The target is a bacterial DUF4440 domain-containing protein, or possibly one domain of it.

Target sequence: MSTKHHTEKLNPDLDPGLLKAHKAYEAAINSNDTEQVMAMYDKDAEILQPDGPIVTGLDNIRQWVADYFGAYHTHWTKIPTKNFVFGDFGFDEGIDTAVDTPRDGGKPIHWDCKGILVYKRQENGEWRIFRDIWNNTTPPKEGD

Starting antibody Fv, with heavy (HC) and light (LC) chains each numbered sequentially: VH: EVQLQQSGPELVKPGASVKISCKASGYISYFEILNWMKQSPEKSLEWIGEIFLIFRKRTDNQKFKAKATLTVDKSSSTAYMQLKSLTSEDSAVYYCARTSPRYWGQGTSVTVSS VL: DIVLTQSPASLAVSLGQRATISCRASESLRYDDLTLLQWYQQKPGQPPKVLIYAASKLASGVPARFSGSGSGTDFSLNIHPVEEDDIAMYFCQQSYSDEQTFGGGTKLEIK

Modelled complex:
């Protein structure tokens, strides 16, 4: 788990179970380890990435995650803003910043995103990611 | 393994436009970025810009912004560079290259007849 | 724009000897713990091929007789031992700034 200029403020109304899952997912991403990230997904998970097709199926998601870590060393800060639980589903809104450093020595890329993680409660009570959707907070500039 | 195939040589007249293609084949990740470079006859290299194949983002070298337009056709995994208002100074070999690992296409020779 | 100055412009080296090519940047290329400088080899009639990235990291498939060193503004590419297959142009390139730039190139020949 990587921390640095982390804000100390969290929304006090956040559901503790979803907050735990949120922090676990952030830690898994920041490990830059495909298998740690894959452990966070429900068997029926989908990734709804911007500007590309929905990624469906755990084999395809594994390839997607492996491609990401193959291309970049990444560091994410994932800040939950609102969450709530309806039955076996949890809804986790957040804002994210990240730095993706190309493994070929290229210039680091900075991201600002917002999104919703939908979690599905497992039989053992753990939350795993069922849907992951995000998009850029700052629109891309023309020519950028 | 990703392969990059560029379009063939161009012999064009001054004032014309040309559109160079760079087709990526094999498995293409969501994260793929292509770079464009110009190599003049004196062997100097200049970076023109970069563009993601899937995600909508590009970065242009300001020196080339009026000369070159970078686009992508997502469905064919093909990047394009259009060069306009050609002069003899635009005669060069143009390369596309992927970022990870950095692998260059075979190059496209553009010759502007004077 | 960051200017990269390579020296020498050309270099003739006997087989088995050491070749050293310098690249000097007009500004520091250090971004946190990374140094954003690459080295490329271009054989006649071929596209450039990456040898070294992040100043000192050997690209996949590149023989260990190639090495890179340096920090900040002063960088070197070393080839030891030089082989006939190394006849090529060599370029440094920085990715520190949005407008990436290349050095002017160094031609390596065998005596």
């Amino acid at each position: 788990m990587s921390t640095k200029h982390h804000t100390e403020k969290l929304n006090p109304d956040l559901d503790p179970g979803l907050l735990k899952a949120h922090k676990a997912y952030e830690a898994a991403i920041n490990s830059n380890d495909t298998e740690q990230v894959m452990a966070m997904y429900d068997k029926d998970a989908e990734i709804l990435q911007p500007d590309g097709p929905i990624v469906t199926g755990l084999d395809n998601i594994r390839q997607w995650v492996a491609d990401y870590f193959g291309a970049y060393h990444t560091h994410w800060t994932k800040i939950p803003t609102k969450n709530f639980v309806f039955g076996d589903f949890g809804f986790d809104e957040g804002i994210d910043t990240a730095v993706d450093t190309p493994r070929d020595g290229g210039k680091p890329i900075h991201w600002d995103c917002k999104g919703i993680l939908v979690y599905k409660r497992q039989e053992n009570g753990e939350w795993r990611i069922f849907r992951d959707i995000w998009n850029n907070t700052t629109p891309p500039k023309e020519g950028d | 393994e990703v392969q990059l195939q560029q379009s063939g040589p161009e012999l064009v007249k001054p004032g014309a436009s040309v559109k160079i293609s760079c087709k990526a084949s094999g498995y293409i990740s969501y994260f793929e970025i292509l770079n464009w470079m110009k190599q003049s006859p004196e062997k100097s290299l200049e970076w023109i810009g970069e563009i993601f194949l899937i995600f909508r983002k590009r970065t242009d070298n300001q020196k080339f912004k009026a000369k070159a337009t970078l686009t992508v056709d997502k469905s064919s995994s093909t990047a394009y560079m259009q060069l306009k208002s050609l002069t003899s100074e635009d005669s060069a070999v143009y390369y596309c290259a992927r970022t990870s690992p950095r692998y260059w296409g075979q190059g496209t020779s553009v010759t502007v007849s004077s | 724009d960051i200017v990269l100055t390579q020296s020498p412009a050309s270099l003739a080296v006997s087989l088995g000897q050491r070749a050293t090519i310098s690249c000097r940047a007009s500004e520091s290329l250090r971004y946190d713990d990374l140094t954003l400088l690459q080295w490329y080899q271009q054989k006649p009639g071929q596209p450039p091929k990456v040898l070294i990235y992040a100043a000192s990291k050997l690209a996949s498939g590149v023989p260990a007789r190639f090495s890179g060193s340096g920090s900040g503004t002063d960088f070197s590419l070393n080839i030891h031992p030089v082989e006939e297959d190394d006849i090529a142009m060599y370029f440094c390139q920085q990715s520190y700034s949005d407008e990436q730039t290349f050095g002017g190139g160094t031609k390596l020949e065998i005596k």

All structures and binding outcomes described here are computational predictions, not measurements.

The first design combines LC p.Tyr31Asn and LC p.Leu34Val, and predicted affinity decreases sharply. In the starting antibody, these CDR-L1 residues rest against target Pro108 and Thr101, respectively. Both replacements are smaller and may fall short of that surface, but the complex cannot be modelled reliably, and neither change can be blamed individually.

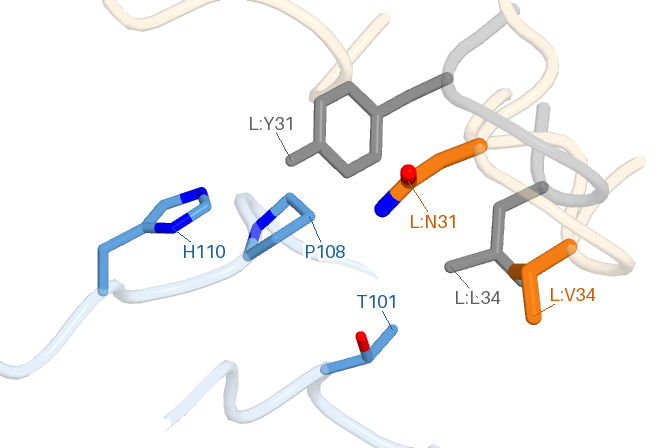
LC p.Tyr31Asn and p.Leu34Val near target Thr101, Pro108 and His110, with old side chains in gray, new ones in orange and target residues in blue. In every panel, a dashed line is a polar contact in that particular model; the text goes by what most predictions agree on, which may be fewer bonds.

HC p.Arg56Asn, in CDR-H2, is predicted to be severely damaging. Arginine lies against target Asp51 and hydrogen-bonds to it through its own backbone. Asparagine could in principle keep that bond, so the long, positive side chain probably matters beside this acidic residue, although no dependable binding pose is available to check.

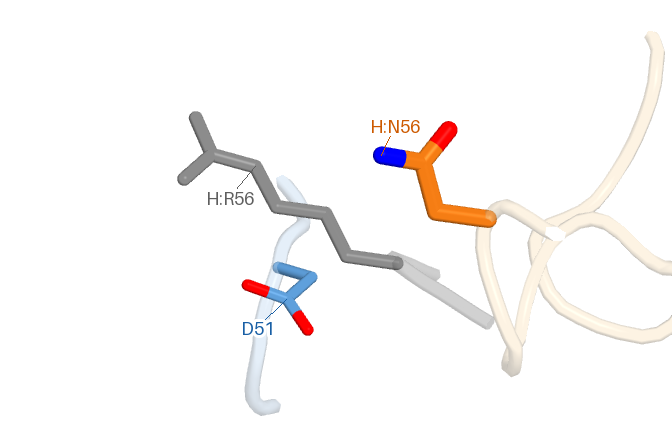
HC p.Arg56Asn with target Asp51.

HC p.Tyr30Glu is expected to reduce affinity. This CDR-H1 tyrosine packs against target Gln49 and Trp64 and hydrogen-bonds to the Pro50 backbone. Glutamate trades those contacts for hydrogen bonds to Gln49 and Trp64, while HC Phe55 loses target Pro50 and HC Arg56 loses target Asp51. Polar bonds appear to be a poor substitute for the ring.

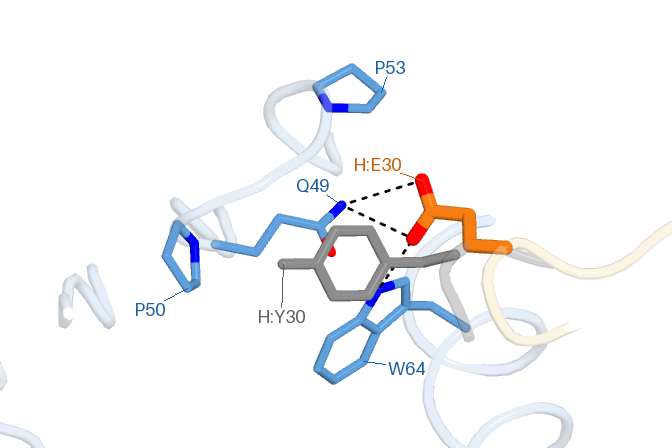
HC p.Tyr30Glu with target Gln49, Pro50, Pro53 and Trp64.

With HC p.Ile54Asn and LC p.Leu34His together, predicted affinity decreases. HC Ile54 only grazes target Asp51 and Gly52, and asparagine grazes just Asp51. The LC histidine sits against target Thr101, as leucine does. Both changes make a hydrophobic position more polar, but the contacts do not explain the decline.

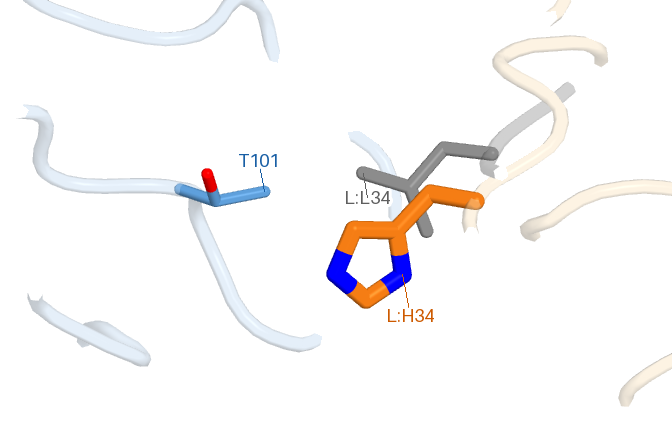
LC p.Leu34His with target Thr101.

HC p.Tyr30Lys is expected to reduce affinity greatly. The modelled arrangement is too uncertain to assign new contacts. Lysine, like glutamate, is charged and lacks a flat ring, so it plausibly cannot reproduce tyrosine's fit against target Gln49 and Trp64.

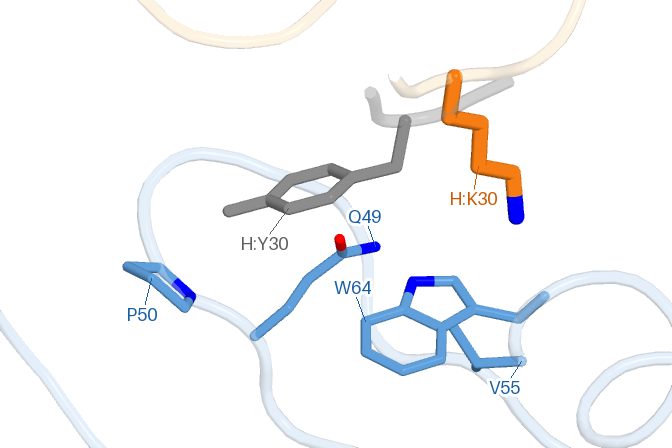
HC p.Tyr30Lys with target Gln49, Pro50, Val55 and Trp64.

Next comes HC p.Phe31Leu, which is predicted to be highly damaging. This CDR-H1 phenylalanine nestles among target Trp64, Asp67, Tyr68 and Tyr72, a largely aromatic patch. The leucine design yields no trustworthy pose, suggesting that hydrophobicity alone is insufficient and that the ring's size and shape count.

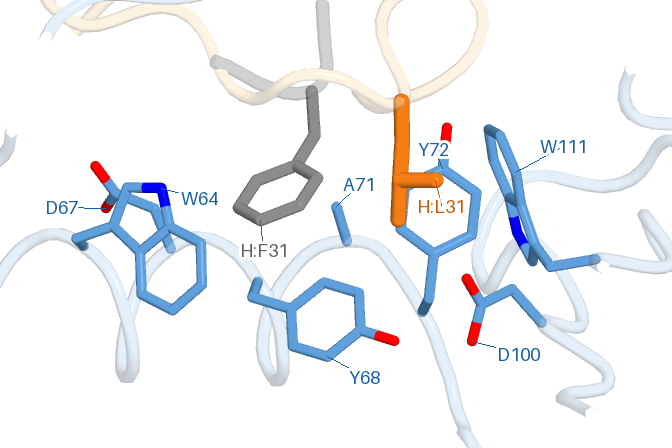
HC p.Phe31Leu with surrounding target residues, including Trp64, Asp67, Tyr68 and Tyr72.

For LC p.Leu36Ile, predicted affinity decreases steeply. The CDR-L1 leucine lies against Gly105 and Pro108 in a target loop. Isoleucine is the same size but branches closer to the backbone, which may spoil the fit or distort CDR-L1. Its own contacts cannot be established with confidence.

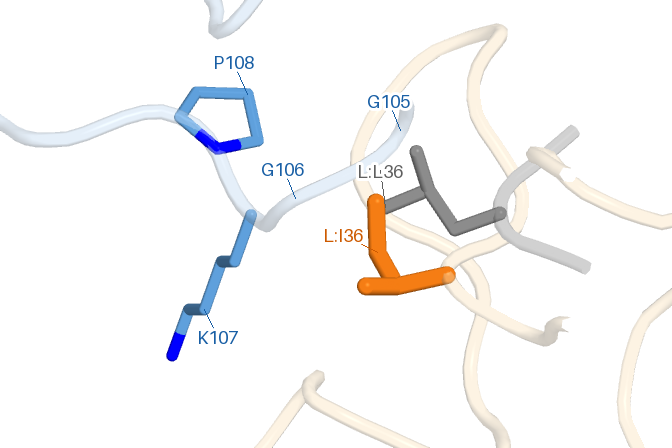
LC p.Leu36Ile with target Gly105, Gly106, Lys107 and Pro108.

LC p.Tyr96Lys, in CDR-L3, is predicted to be advantageous. Tyrosine merely brushes target Lys107, and lysine merely brushes Pro108. Elsewhere, HC Thr99 gains packing against target Pro102, so the benefit may be indirect, since the local contacts do not account for it. This design replaces the starting antibody as the running best.

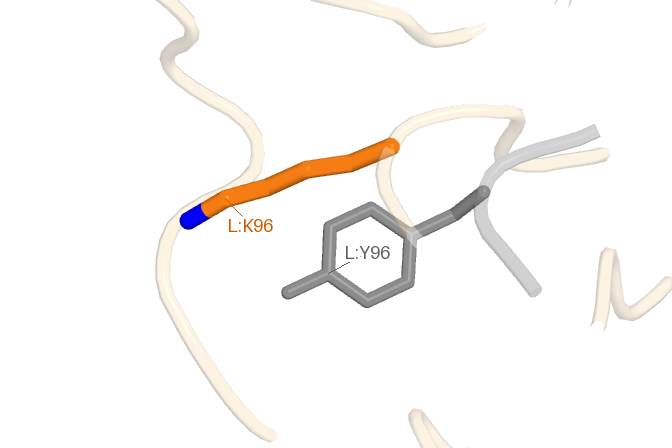
LC p.Tyr96Lys, with no target residue close enough to be drawn.

Adding HC p.Tyr27Arg and HC p.Tyr30Arg to the running best is expected to reduce affinity. At CDR-H1 position 27, a hydrogen bond and packing with target Asp67 give way to a salt bridge with it and packing on Gln63. HC Arg30 keeps tyrosine's contacts with target Gln49 and the Pro50 backbone, adds a hydrogen bond to Gln49 and reaches Trp64. LC Tyr31 also gains target His110.

However, HC Phe52 and Phe55 both lose target Trp111, and HC Arg56 loses its hydrogen bond to target Asp51. These CDR-H2 losses may outweigh the gains, though the two changes cannot be judged separately.

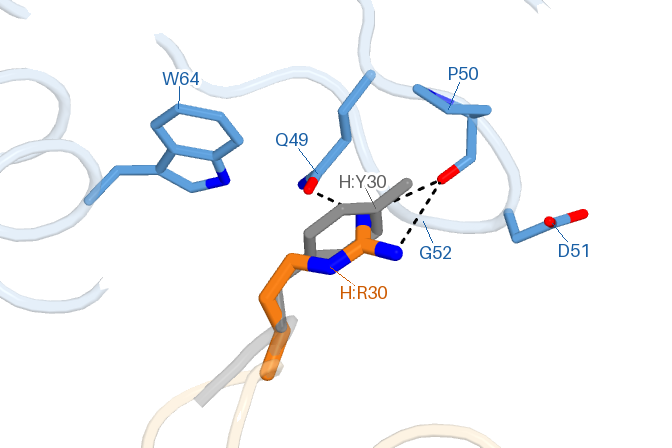
HC p.Tyr30Arg with target Gln49, Pro50, Asp51, Gly52 and Trp64.

When HC p.Phe52Tyr and HC p.Lys57Arg are introduced together, predicted affinity increases. Both CDR-H2 positions pack against target Trp111 before and after, and arginine adds a hydrogen bond to the backbone of target His110. Gaining a bond while preserving the packing is a plausible explanation, but neither change is tested alone. Both join LC Lys96 in the running best.

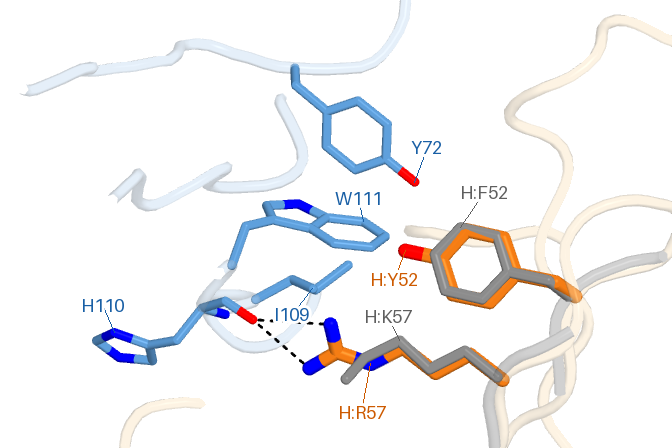
HC p.Lys57Arg and p.Phe52Tyr with target Tyr72, Ile109, His110 and Trp111.

HC p.Arg58Leu is predicted to be damaging. In the running best, this CDR-H2 arginine forms a salt bridge with target Asp144. Leucine instead lies along target Lys141, Glu142 and Gly143, making a backbone-to-backbone hydrogen bond with Lys141. Other HC residues also gain contacts with this C-terminal tail, but HC Phe55 and Arg56 let go of target Pro50 and Asp51. The tail contacts seem not to repay the loss of the salt bridge and that loop.

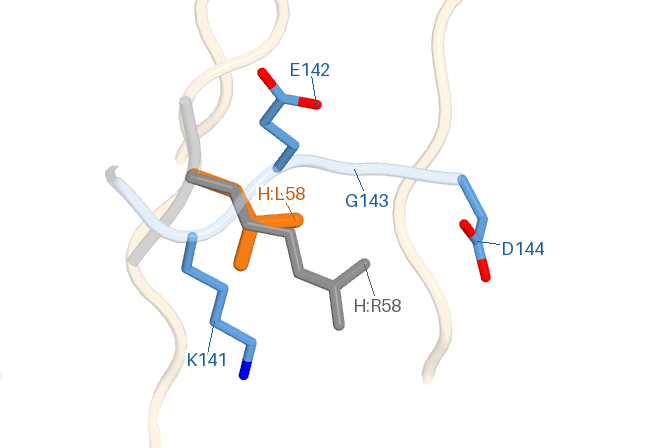
HC p.Arg58Leu with target Lys141, Glu142, Gly143 and Asp144.

The pairing of HC p.Thr99Gly and LC p.Asp32Glu is predicted to be tolerated, with about the same affinity. In CDR-H3, glycine gives up threonine's packing on target Pro102 and only skims Asp104. Neither acidic residue at LC position 32 engages the target consistently. Gains elsewhere, such as a backbone hydrogen bond from HC Ser100 to target Asp104, may offset losses such as that from HC Phe31 to target Tyr72. The running best is unchanged.

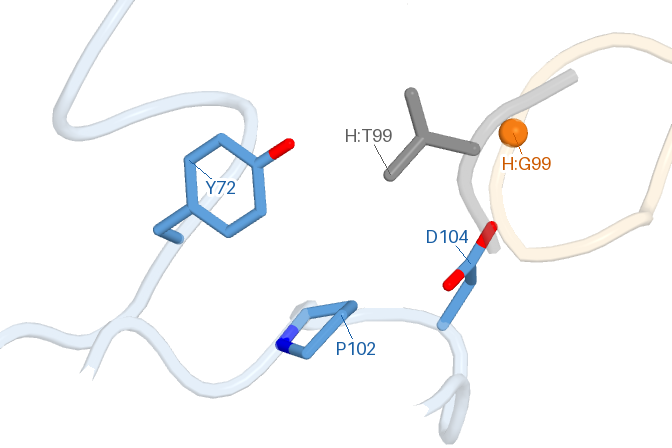
HC p.Thr99Gly with target Tyr72, Pro102 and Asp104.

With HC p.Tyr30Thr, predicted affinity decreases. Tyrosine in the running best packs against target Gln49 and Pro50 and bonds to the Pro50 backbone, whereas the short threonine hardly reaches Gln49 and Trp64. LC Ser95 also loses its hydrogen bond to target Gly106. Every replacement tried at HC position 30 removes the aromatic ring, which is probably their shared weakness.

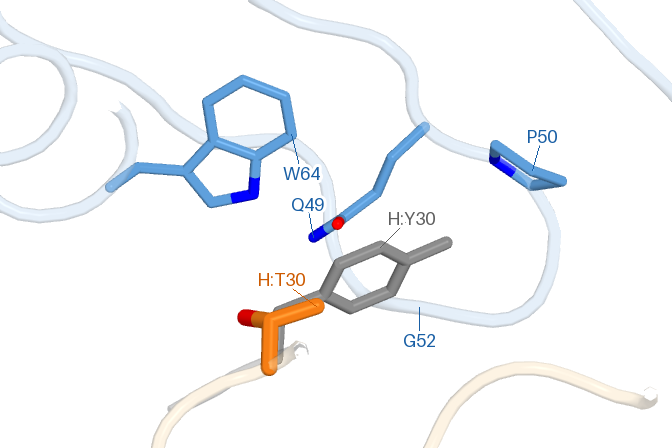
HC p.Tyr30Thr with target Gln49, Pro50, Gly52 and Trp64.

LC p.Asp32Glu with LC p.Ser95Gly leaves predicted affinity essentially level. Position 32 again has no stable partner. In CDR-L3, serine packs against target Gly106 and hydrogen-bonds to its backbone, while glycine only skirts the loop. LC Gln100 picks up packing on Gly106, perhaps compensating, although HC Tyr30 and Trp47 lose packing on target Pro50 and Lys107, respectively. Neither change is carried forward.

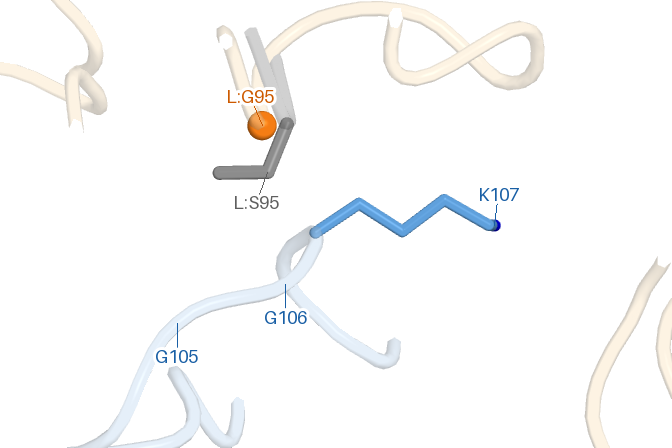
LC p.Ser95Gly with target Gly105, Gly106 and Lys107.

HC p.Phe55Met is expected to enhance affinity. The CDR-H2 phenylalanine touches target Pro50, Asp51, Trp111 and Asn136, whereas methionine keeps only Trp111. Meanwhile, HC Tyr30 gains packing on target Trp64, and HC Ser100 gains a hydrogen bond to the target Ala71 backbone. The slimmer, flexible side chain may let other loops settle more favorably. This becomes the running best.

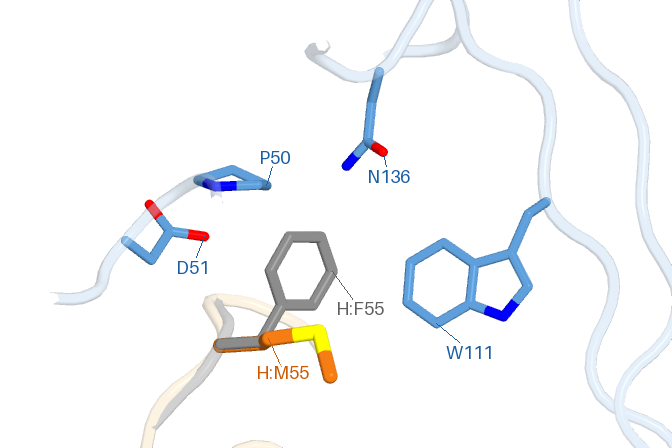
HC p.Phe55Met with target Pro50, Asp51, Trp111 and Asn136.

The best design overall carries LC p.Tyr96Lys, HC p.Phe52Tyr, HC p.Lys57Arg and HC p.Phe55Met. Its predicted affinity is far higher than that of the starting antibody, and its interface is modelled with confidence.

Final sequence: VH: EVQLQQSGPELVKPGASVKISCKASGYISYFEILNWMKQSPEKSLEWIGEIYLIMRRRTDNQKFKAKATLTVDKSSSTAYMQLKSLTSEDSAVYYCARTSPRYWGQGTSVTVSS VL: DIVLTQSPASLAVSLGQRATISCRASESLRYDDLTLLQWYQQKPGQPPKVLIYAASKLASGVPARFSGSGSGTDFSLNIHPVEEDDIAMYFCQQSKSDEQTFGGGTKLEIK

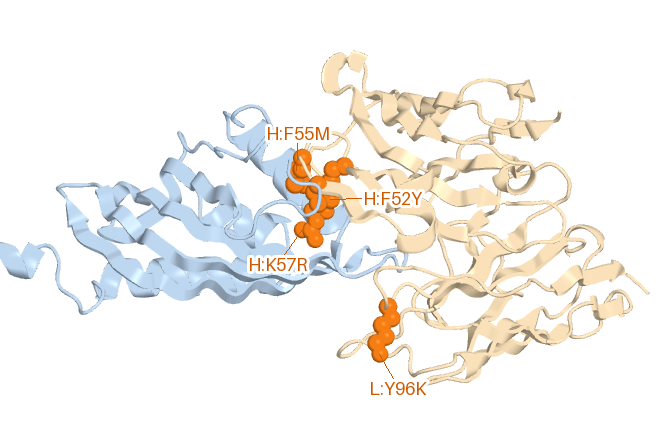
The final complex, with the target in pale blue, the binder in pale orange and the side chains that differ from the start as orange spheres.

Against this target, the predictions favor aromatic residues in CDR-H1: HC Tyr30 against target Gln49, Pro50 and Trp64, and HC Phe31 among target Trp64, Tyr68 and Tyr72. In CDR-H2, they favor arginine at 56 and 58, near target Asp51 and the acidic tail, flexible methionine at 55, and the Tyr52 and Arg57 pair against target Trp111. On the LC, they favor leucine at 36 against target Pro108, retaining Tyr31 and Leu34, and lysine over tyrosine at the peripheral position 96.

The predictions argue against charged or short side chains at HC position 30, a smaller aliphatic residue at HC position 31 and beta-branching at LC position 36. They also disfavor new contacts that come at the expense of the hold on target Asp51 or Trp111.